# Side-chain changes in a nanobody designed against ferredoxin

Target, ferredoxin: MTSTTTQQQLFQYLEDRFSCAQACTACARACALRASLAASDGTAEEELVRRKGILCAEVCDATCRVLSEQGPADEAGVRVRLEWCRTVCLECAHAFDGQPGAEDGAKACRECAQSCTDLLASLA

Starting nanobody (VHH), the binder: QVQLQESGGGLVQPGGSLRLSCAASGTTSDFYSLGWYRQAPGKERELVASITMLGTIKYAESVEGRFTISRDNVKNTLYLQMNSLKPEDTAMYYCRDFDRDSWGQGTQVTVSS

The predicted pose of the binder on its target:
């Protein structure tokens, strides 16, 4: 939300916000699924997948809840959450790259990170 | 537009060392995941090492213990310290931005006796 809003501008912002929330939900699910499949006696790479996947799922879930709420805009709070969510998603995508069965999760993470970036640009 | 420019390649003897650099630039410089690939003649391009802005690192098994990746987030410069070089390390080395899937032009490393 900015200092000047029309009905059309508000509608587009809400669509962008809910699209980002949907991307966060898809990412949280994909990350949780891949992390749950990581072997407990796995390599350092599988341990990284588990740790980053769990963190990413938790952060994306929390971000989705914030973006889905209807109420007065707290632009500064939303900006901080989006920046952190984007960072966590990109860390998780890196951990997933090249790992068996993690391709969908890496894609979801990058799509979520891009949605966060797009929404951040609209807040400016 | 993103530009990646590698430097630091050259000719060295087996057991020698080289340090590669990659300068990453663009109008919007959000370079989160960067890495080094190499391609020997007649072979496919392979990952050597990668690093994120927060310092999460991955190495190819063939270089672990000998190569060290690092980055300077202020300068957006990626480094590869290559020690104990072997003839098998001879290749063109490329810098990659994983998130934009962008590549540099490469720098040649030749290890020969």
């Amino acid at each position: 939300m900015t200092s000047t809003t029309t009905q059309q501008q508000l509608f587009q912002y809400l669509e962008d916000r809910f699209s980002c929330a949907q991307a966060c939900t898809a990412c949280a699910r994909a990350c949780a699924l891949r992390a749950s499949l990581a072997a407990s006696d796995g390599t350092a790479e599988e341990e990284l997948v588990r740790r980053k996947g769990i963190l990413c799922a938790e952060v994306c879930d929390a971000t989705c809840r914030v973006l889905s709420e209807q109420g007065p805009a707290d632009e500064a709070g939303v900006r901080v959450r989006l920046e952190w969510c984007r960072t966590v998603c990109l860390e998780c995508a890196h951990a997933f790259d090249g790992q068996p069965g993690a391709e969908d999760g890496a894609k979801a993470c990058r799509e979520c990170a891009q949605s966060c970036t797009d929404l951040l640009a609209s807040l400016a | 537009q993103v530009q990646l420019q590698e430097s630091g390649g050259g000719l060295v003897q087996p057991g020698g060392s080289l340090r590669l650099s990659c300068a990453a630039s663009g109008t919007t410089s959000d370079f989160y995941s960067l890495g080094w690939y190499r391609q020997a003649p007649g072979k496919e391009r392979e990952l050597v090492a990668s690093i994120t802005m927060l310092g999460t690192i991955k190495y190819a098994e063939s270089v672990e213990g000998r190569f060290t990746i690092s980055r300077d987030n202020v300068k957006n410069t990626l480094y590869l310290q290559m020690n104990s070089l072997k003839p098998e390390d001879t290749a063109m080395y490329y810098c990659r931005d994983f998130d934009r899937d962008s590549w540099g032009q490469g720098t040649q490393v030749t290890v020969s006796s």

The site on the target is mostly helical, comprising E45, L48, K52, T87, L90, E91, H94, A95 and R110, with D97 and Q99 in a loop. At the start, binder Y32 in CDR1 and T52 and T56 in CDR2 hydrogen-bond to target E91. Binder S50 and K58 hydrogen-bond to target H94, and binder D99 in CDR3 forms a salt bridge with target R110.

All structures and binding effects come from evaluating modelled interfaces, and none is measured. Residues are numbered sequentially along each chain, not by an antibody scheme. Each trial is compared with the parent sequence, the best design up to that point.

## 1. T52K/T56D

According to the prediction, T52K/T56D makes the binder much worse at holding the target. In the parent sequence both threonines hydrogen-bond to target E91 and lie against target H94, with T56 also reaching target L48. The variant cannot be placed reliably. Aspartate may repel E91 and lysine may be too long, but the two effects cannot be separated.

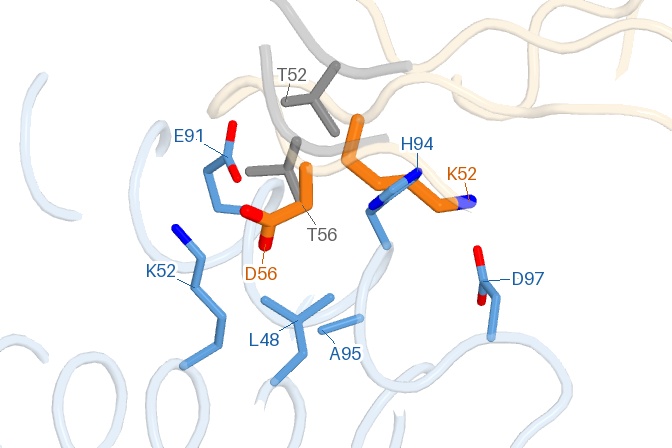
T52K/T56D laid onto the parent pose near target L48, E91 and H94, with old side chains gray, new ones orange and target residues blue. Only one of the repeated predictions is pictured each time, with dashes for its possible hydrogen bonds; only those that persist from model to model count as bonds in the text.

## 2. T52H/K58Y

Variant T52H/K58Y has sharply lower predicted affinity than the parent sequence. The changes remove the binder's T52 hydroxyl, which bonds to target E91, and its K58 amine, which bonds to the backbone of target H94 and D97. No dependable bound structure emerges. Rigid rings may be unable to reproduce these bonds, and the parent sequence stays.

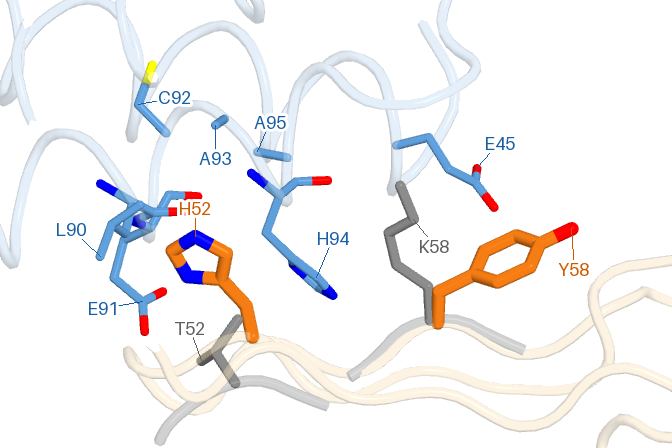
T52H/K58Y laid onto the parent pose near target E45, E91 and H94.

## 3. S33T/L54I

For S33T/L54I, the predicted direction of binding is upward. In CDR1, S33 only grazes target L90 and H94, whereas T33 rests against H94. In CDR2, I54 keeps the leucine's contact with target E91 but loses target T87, and binder T56 loses target L48. Threonine's extra methyl plausibly fills space beside the histidine, although neither change is isolated. Both are carried forward.

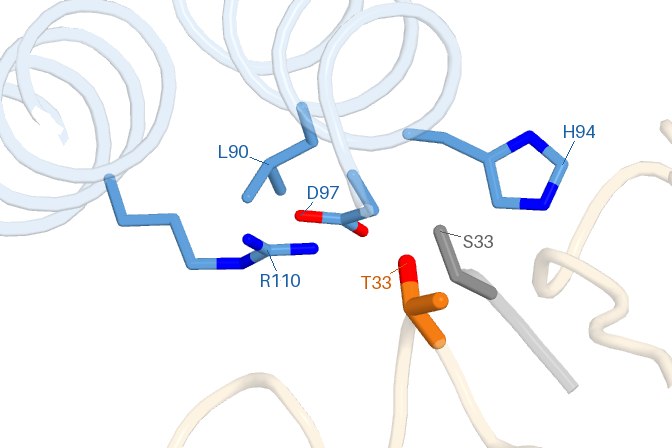
S33T with target L90, H94, D97 and R110.

## 4. I54Y/T56R

In the I54Y/T56R variant, the modelled interaction with the target is greatly weakened. Binder I54 had covered target E91, while T56 bonded to it and touched target H94. The variant's placement is uncertain. Arginine could in principle pair with glutamate, but two large side chains may crowd this patch, and target K52 brings a like charge nearby. Neither change is kept.

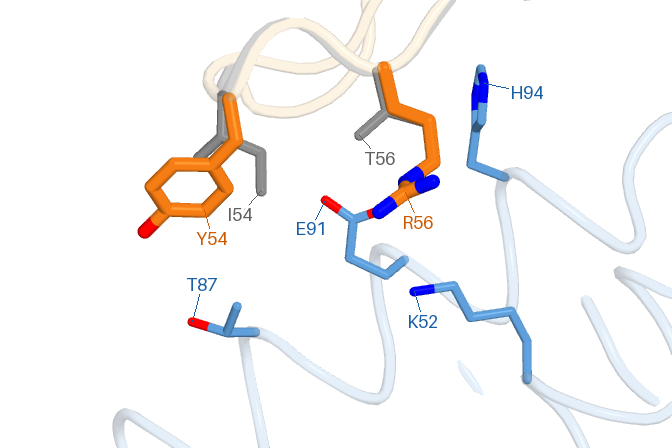
I54Y/T56R with target K52, T87, E91 and H94.

## 5. F98P

According to the prediction, F98P makes the binder better at holding the target. The CDR3 phenylalanine lies against target D97 and R110, which proline only brushes, so the contacts do not explain the gain. Proline restricts the backbone and may steady the loop beside binder D99, the partner of R110. P98 joins the parent sequence.

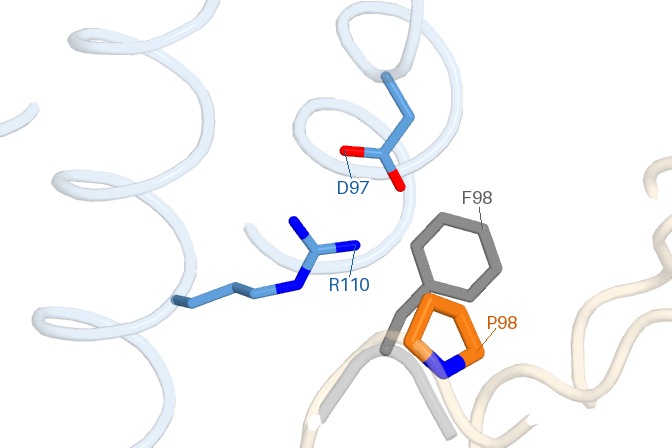
F98P with target D97 and R110.

## 6. Y32S

Variant Y32S shows a large fall in predicted affinity. The binder's tyrosine covers target L90 and E91 and hydrogen-bonds to E91, while serine makes no lasting contact. Binder F31 now meets target R86 and binder I54 meets target T87, without making up the loss. Serine keeps a hydroxyl but apparently lacks the reach to use it, and it has no ring to cover the helix. Y32 stays.

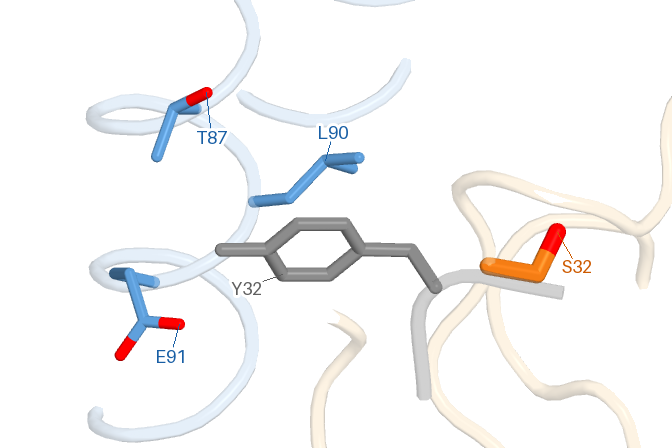
Y32S with target T87, L90 and E91.

## 7. L34M

For L34M, predicted binding moves steeply downward. Neither leucine nor methionine at this CDR1 position has a persistent target contact, so the interface offers no direct explanation. This side chain usually points into a nanobody's core, and replacing it may shift the loop that presents binder Y32 and T33. L34 is retained.

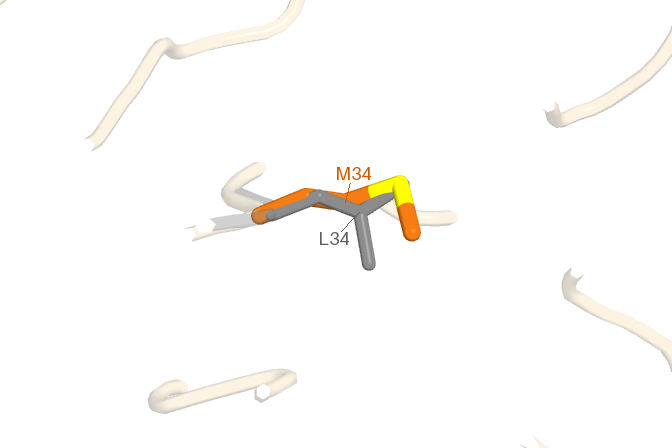
L34M, with no target residue close enough to be drawn.

## 8. T56L

In the T56L variant, the computed interaction is far weaker. The binder's threonine donates a hydrogen bond to target E91, which the leucine side chain cannot do, and the variant has no well-defined position on the target. This single change suggests that a small hydroxyl donor suits position 56, consistent with trials 1 and 4, which also removed it. T56 stays.

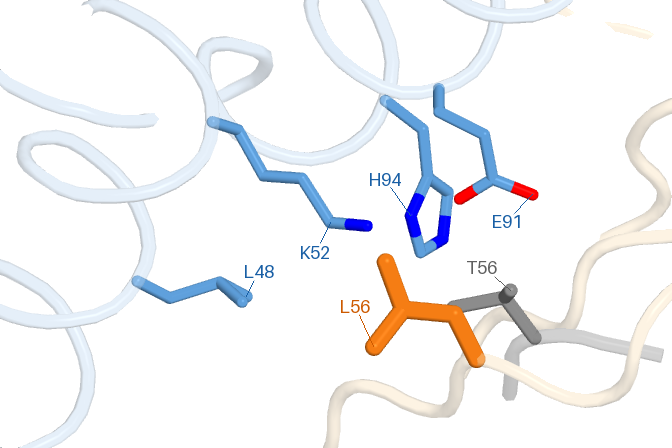
T56L with target L48, K52, E91 and H94.

## 9. Y32S/D99P

According to the prediction, Y32S/D99P leaves the binder much less able to hold the target. It removes the tyrosine that engages target L90 and E91 and the aspartate that pairs with target R110, and the resulting complex is unreliable. Y32S is already very costly alone, so the price of losing the salt bridge remains unknown. The parent sequence is unchanged.

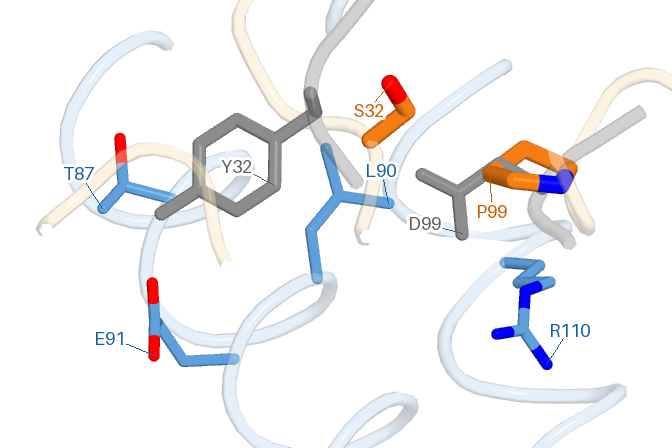
Y32S/D99P laid onto the parent pose near target L90, E91 and R110.

## 10. S50Y/I51F

Variant S50Y/I51F has much lower predicted affinity. At the start of CDR2, binder S50 hydrogen-bonds to target H94, while I51 makes only glancing contact with it. No trustworthy arrangement is found with the two aromatic rings in place. They may crowd the histidine or distort the binder's strand, and both are discarded.

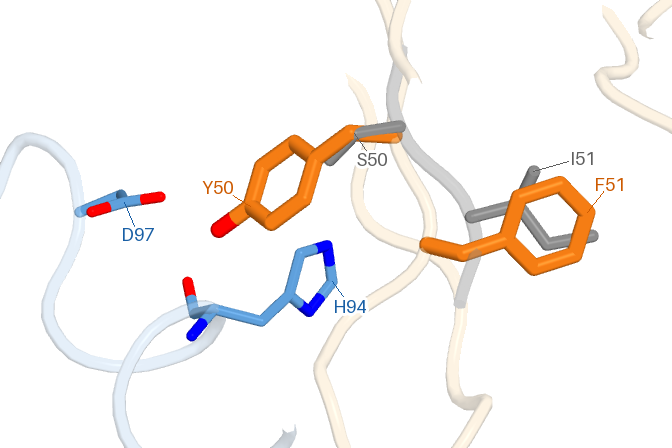
S50Y/I51F laid onto the parent pose near target H94 and D97.

## 11. I54M

For I54M, the predicted trend in binding is upward. Isoleucine contacts only target E91, while methionine spans T87 and E91. Binder T56 and K58 also gain contact with target L48. The unbranched, flexible side chain seems to follow the helix surface better and may let the rest of CDR2 settle closer. M54 enters the parent sequence.

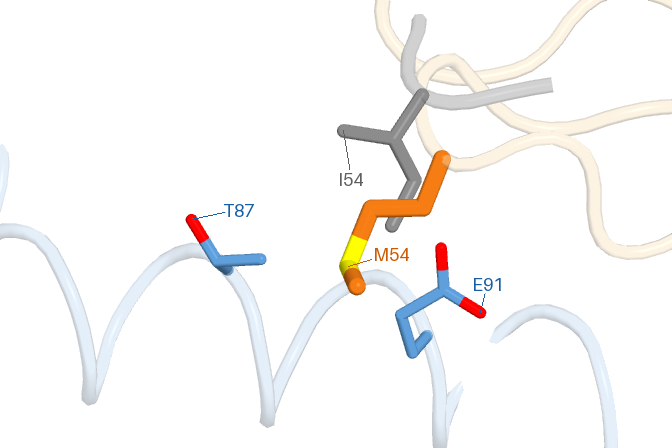
I54M with target T87 and E91.

## 12. P98D

In the P98D variant, the predicted interaction is greatly weakened. Binder P98 skims target D97 and R110, whereas aspartate puts a negative charge close to that of D97. Repulsion probably outweighs any attraction to the arginine, and the backbone restraint of proline is lost as well. P98 stays.

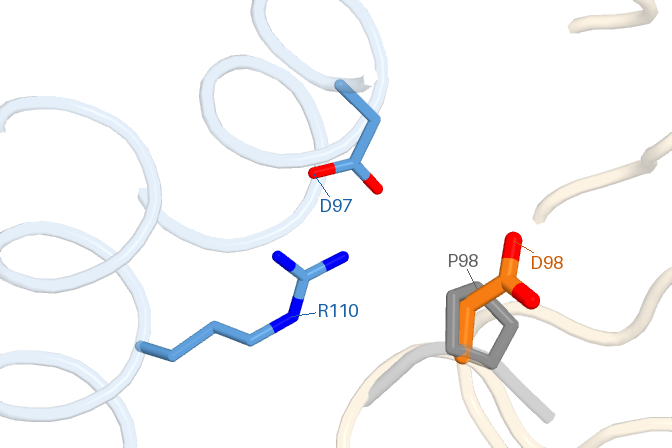
P98D with target D97 and R110.

## 13. T33Y

According to the prediction, T33Y makes the binder worse at holding the target. Like threonine, tyrosine lies against target H94, and it adds a hydrogen bond to target D97. The contacts alone therefore do not account for the decline. Fitting the large ring may cost more than the new bond returns. T33 is kept.

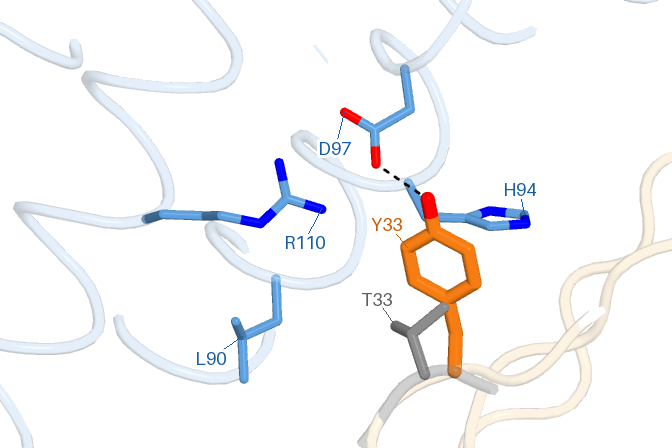
T33Y with target L90, H94, D97 and R110.

## 14. S50Y

Variant S50Y drops far below the parent sequence in predicted affinity. Serine hydrogen-bonds to target H94, and with tyrosine the binder cannot be positioned with any certainty. This change alone is enough to produce a loss like that in trial 10. The likely cause is size, since tyrosine carries its hydroxyl much farther out, beyond a bulky ring. S50 remains.

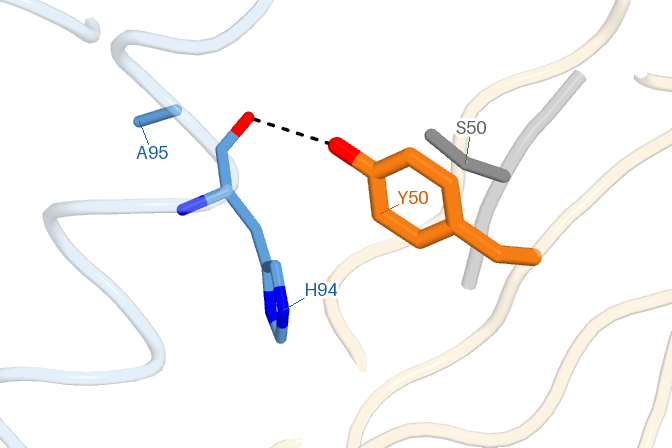
S50Y with target H94 and A95.

## 15. Y32K

For Y32K, predicted binding turns sharply downward. The binder's tyrosine lies across target T87, L90 and E91 and hydrogen-bonds to E91. The lysine variant yields no convincing bound structure, although its charge complements the glutamate. Together with Y32S, this suggests that the position needs a broad ring with a well-placed donor. Y32 is retained.

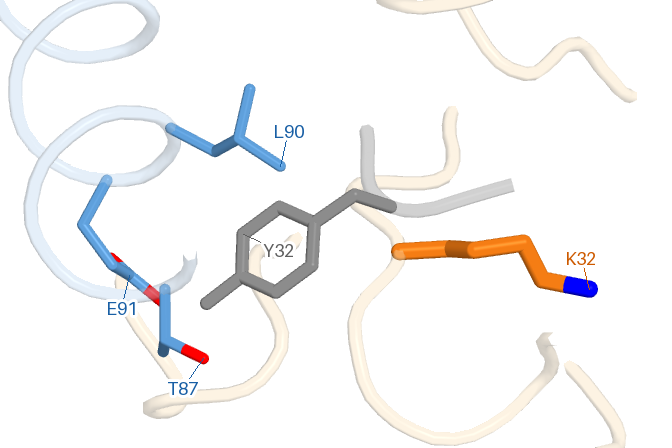
Y32K with target T87, L90 and E91.

## 16. T33V

In the T33V variant, the modelled interaction is much weaker. Valine has nearly the shape of threonine and still touches target H94, but binder T56 loses its own contact with that histidine. Threonine's hydroxyl may help organize the binder's loops or suit the polar surroundings. It shows no hydrogen bond to the target, so this explanation is tentative. T33 stays.

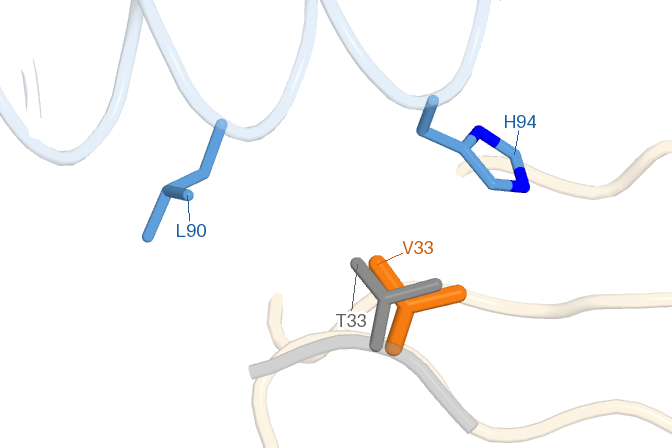
T33V with target L90 and H94.

## 17. S50T/P98I

According to the prediction, S50T/P98I makes the binder far worse at holding the target. Binder T50 preserves the hydrogen bond to target H94, and I98, like proline, only brushes target D97 and R110. These contacts leave the loss unexplained. An added methyl at position 50 or a looser CDR3 could be responsible, and neither change is adopted.

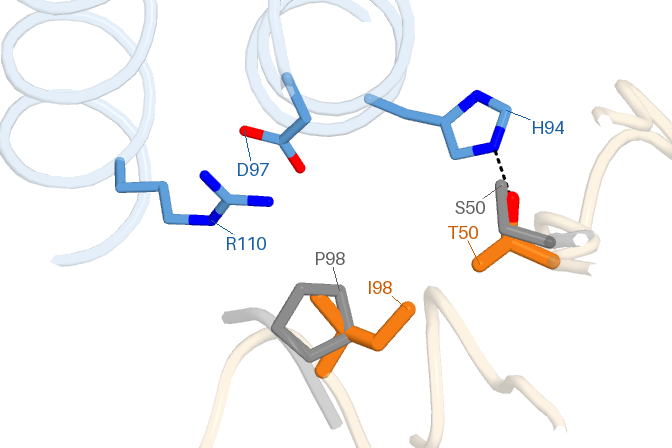
S50T/P98I with target H94, D97 and R110.

## The best design

The best design is the variant from trial 11: QVQLQESGGGLVQPGGSLRLSCAASGTTSDFYTLGWYRQAPGKERELVASITMMGTIKYAESVEGRFTISRDNVKNTLYLQMNSLKPEDTAMYYCRDPDRDSWGQGTQVTVSS

It differs from the start by S33T/L54M/F98P, with position 54 passing through isoleucine. Its predicted binding is far better than that of the starting nanobody, and its interface is modelled with confidence.

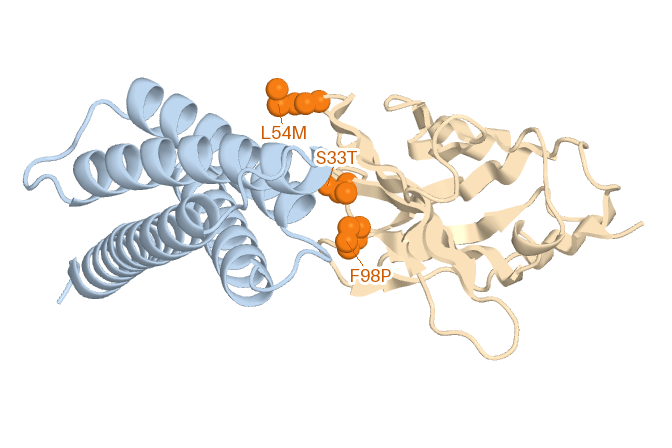
The whole final complex, with the target pale blue, the binder pale orange and side chains that differ from the start shown as orange spheres.

## What this target wants from a binder

The predictions favor a binder centered on target E91 and H94. E91 takes hydrogen bonds from neutral hydroxyls on binder Y32, T52 and T56. Position 32 is best as tyrosine, whose ring also covers target T87 and L90, and flexible, nonpolar methionine at 54 covers T87 and E91. Around H94, small polar side chains are favored, with serine at binder position 50 and threonine at 33, 52 and 56.

At the edges, binder K58 lies against target L48 and H94 and bonds to the backbone of H94 and D97, while binder D99 pairs with target R110. These two and T52 are only ever changed alongside other residues, so their individual importance is less certain. Proline is favored at binder position 98 and leucine at 34, probably for their effects on loop shape.

The predictions argue against bulky rings at binder positions 33 and 50, removal of the hydroxyl at 33 or 56, and a negative charge at 98 beside target D97. They also give no support for adding positive charge around E91, since every variant that swaps one of its hydroxyl partners for lysine or arginine is predicted to bind far less well.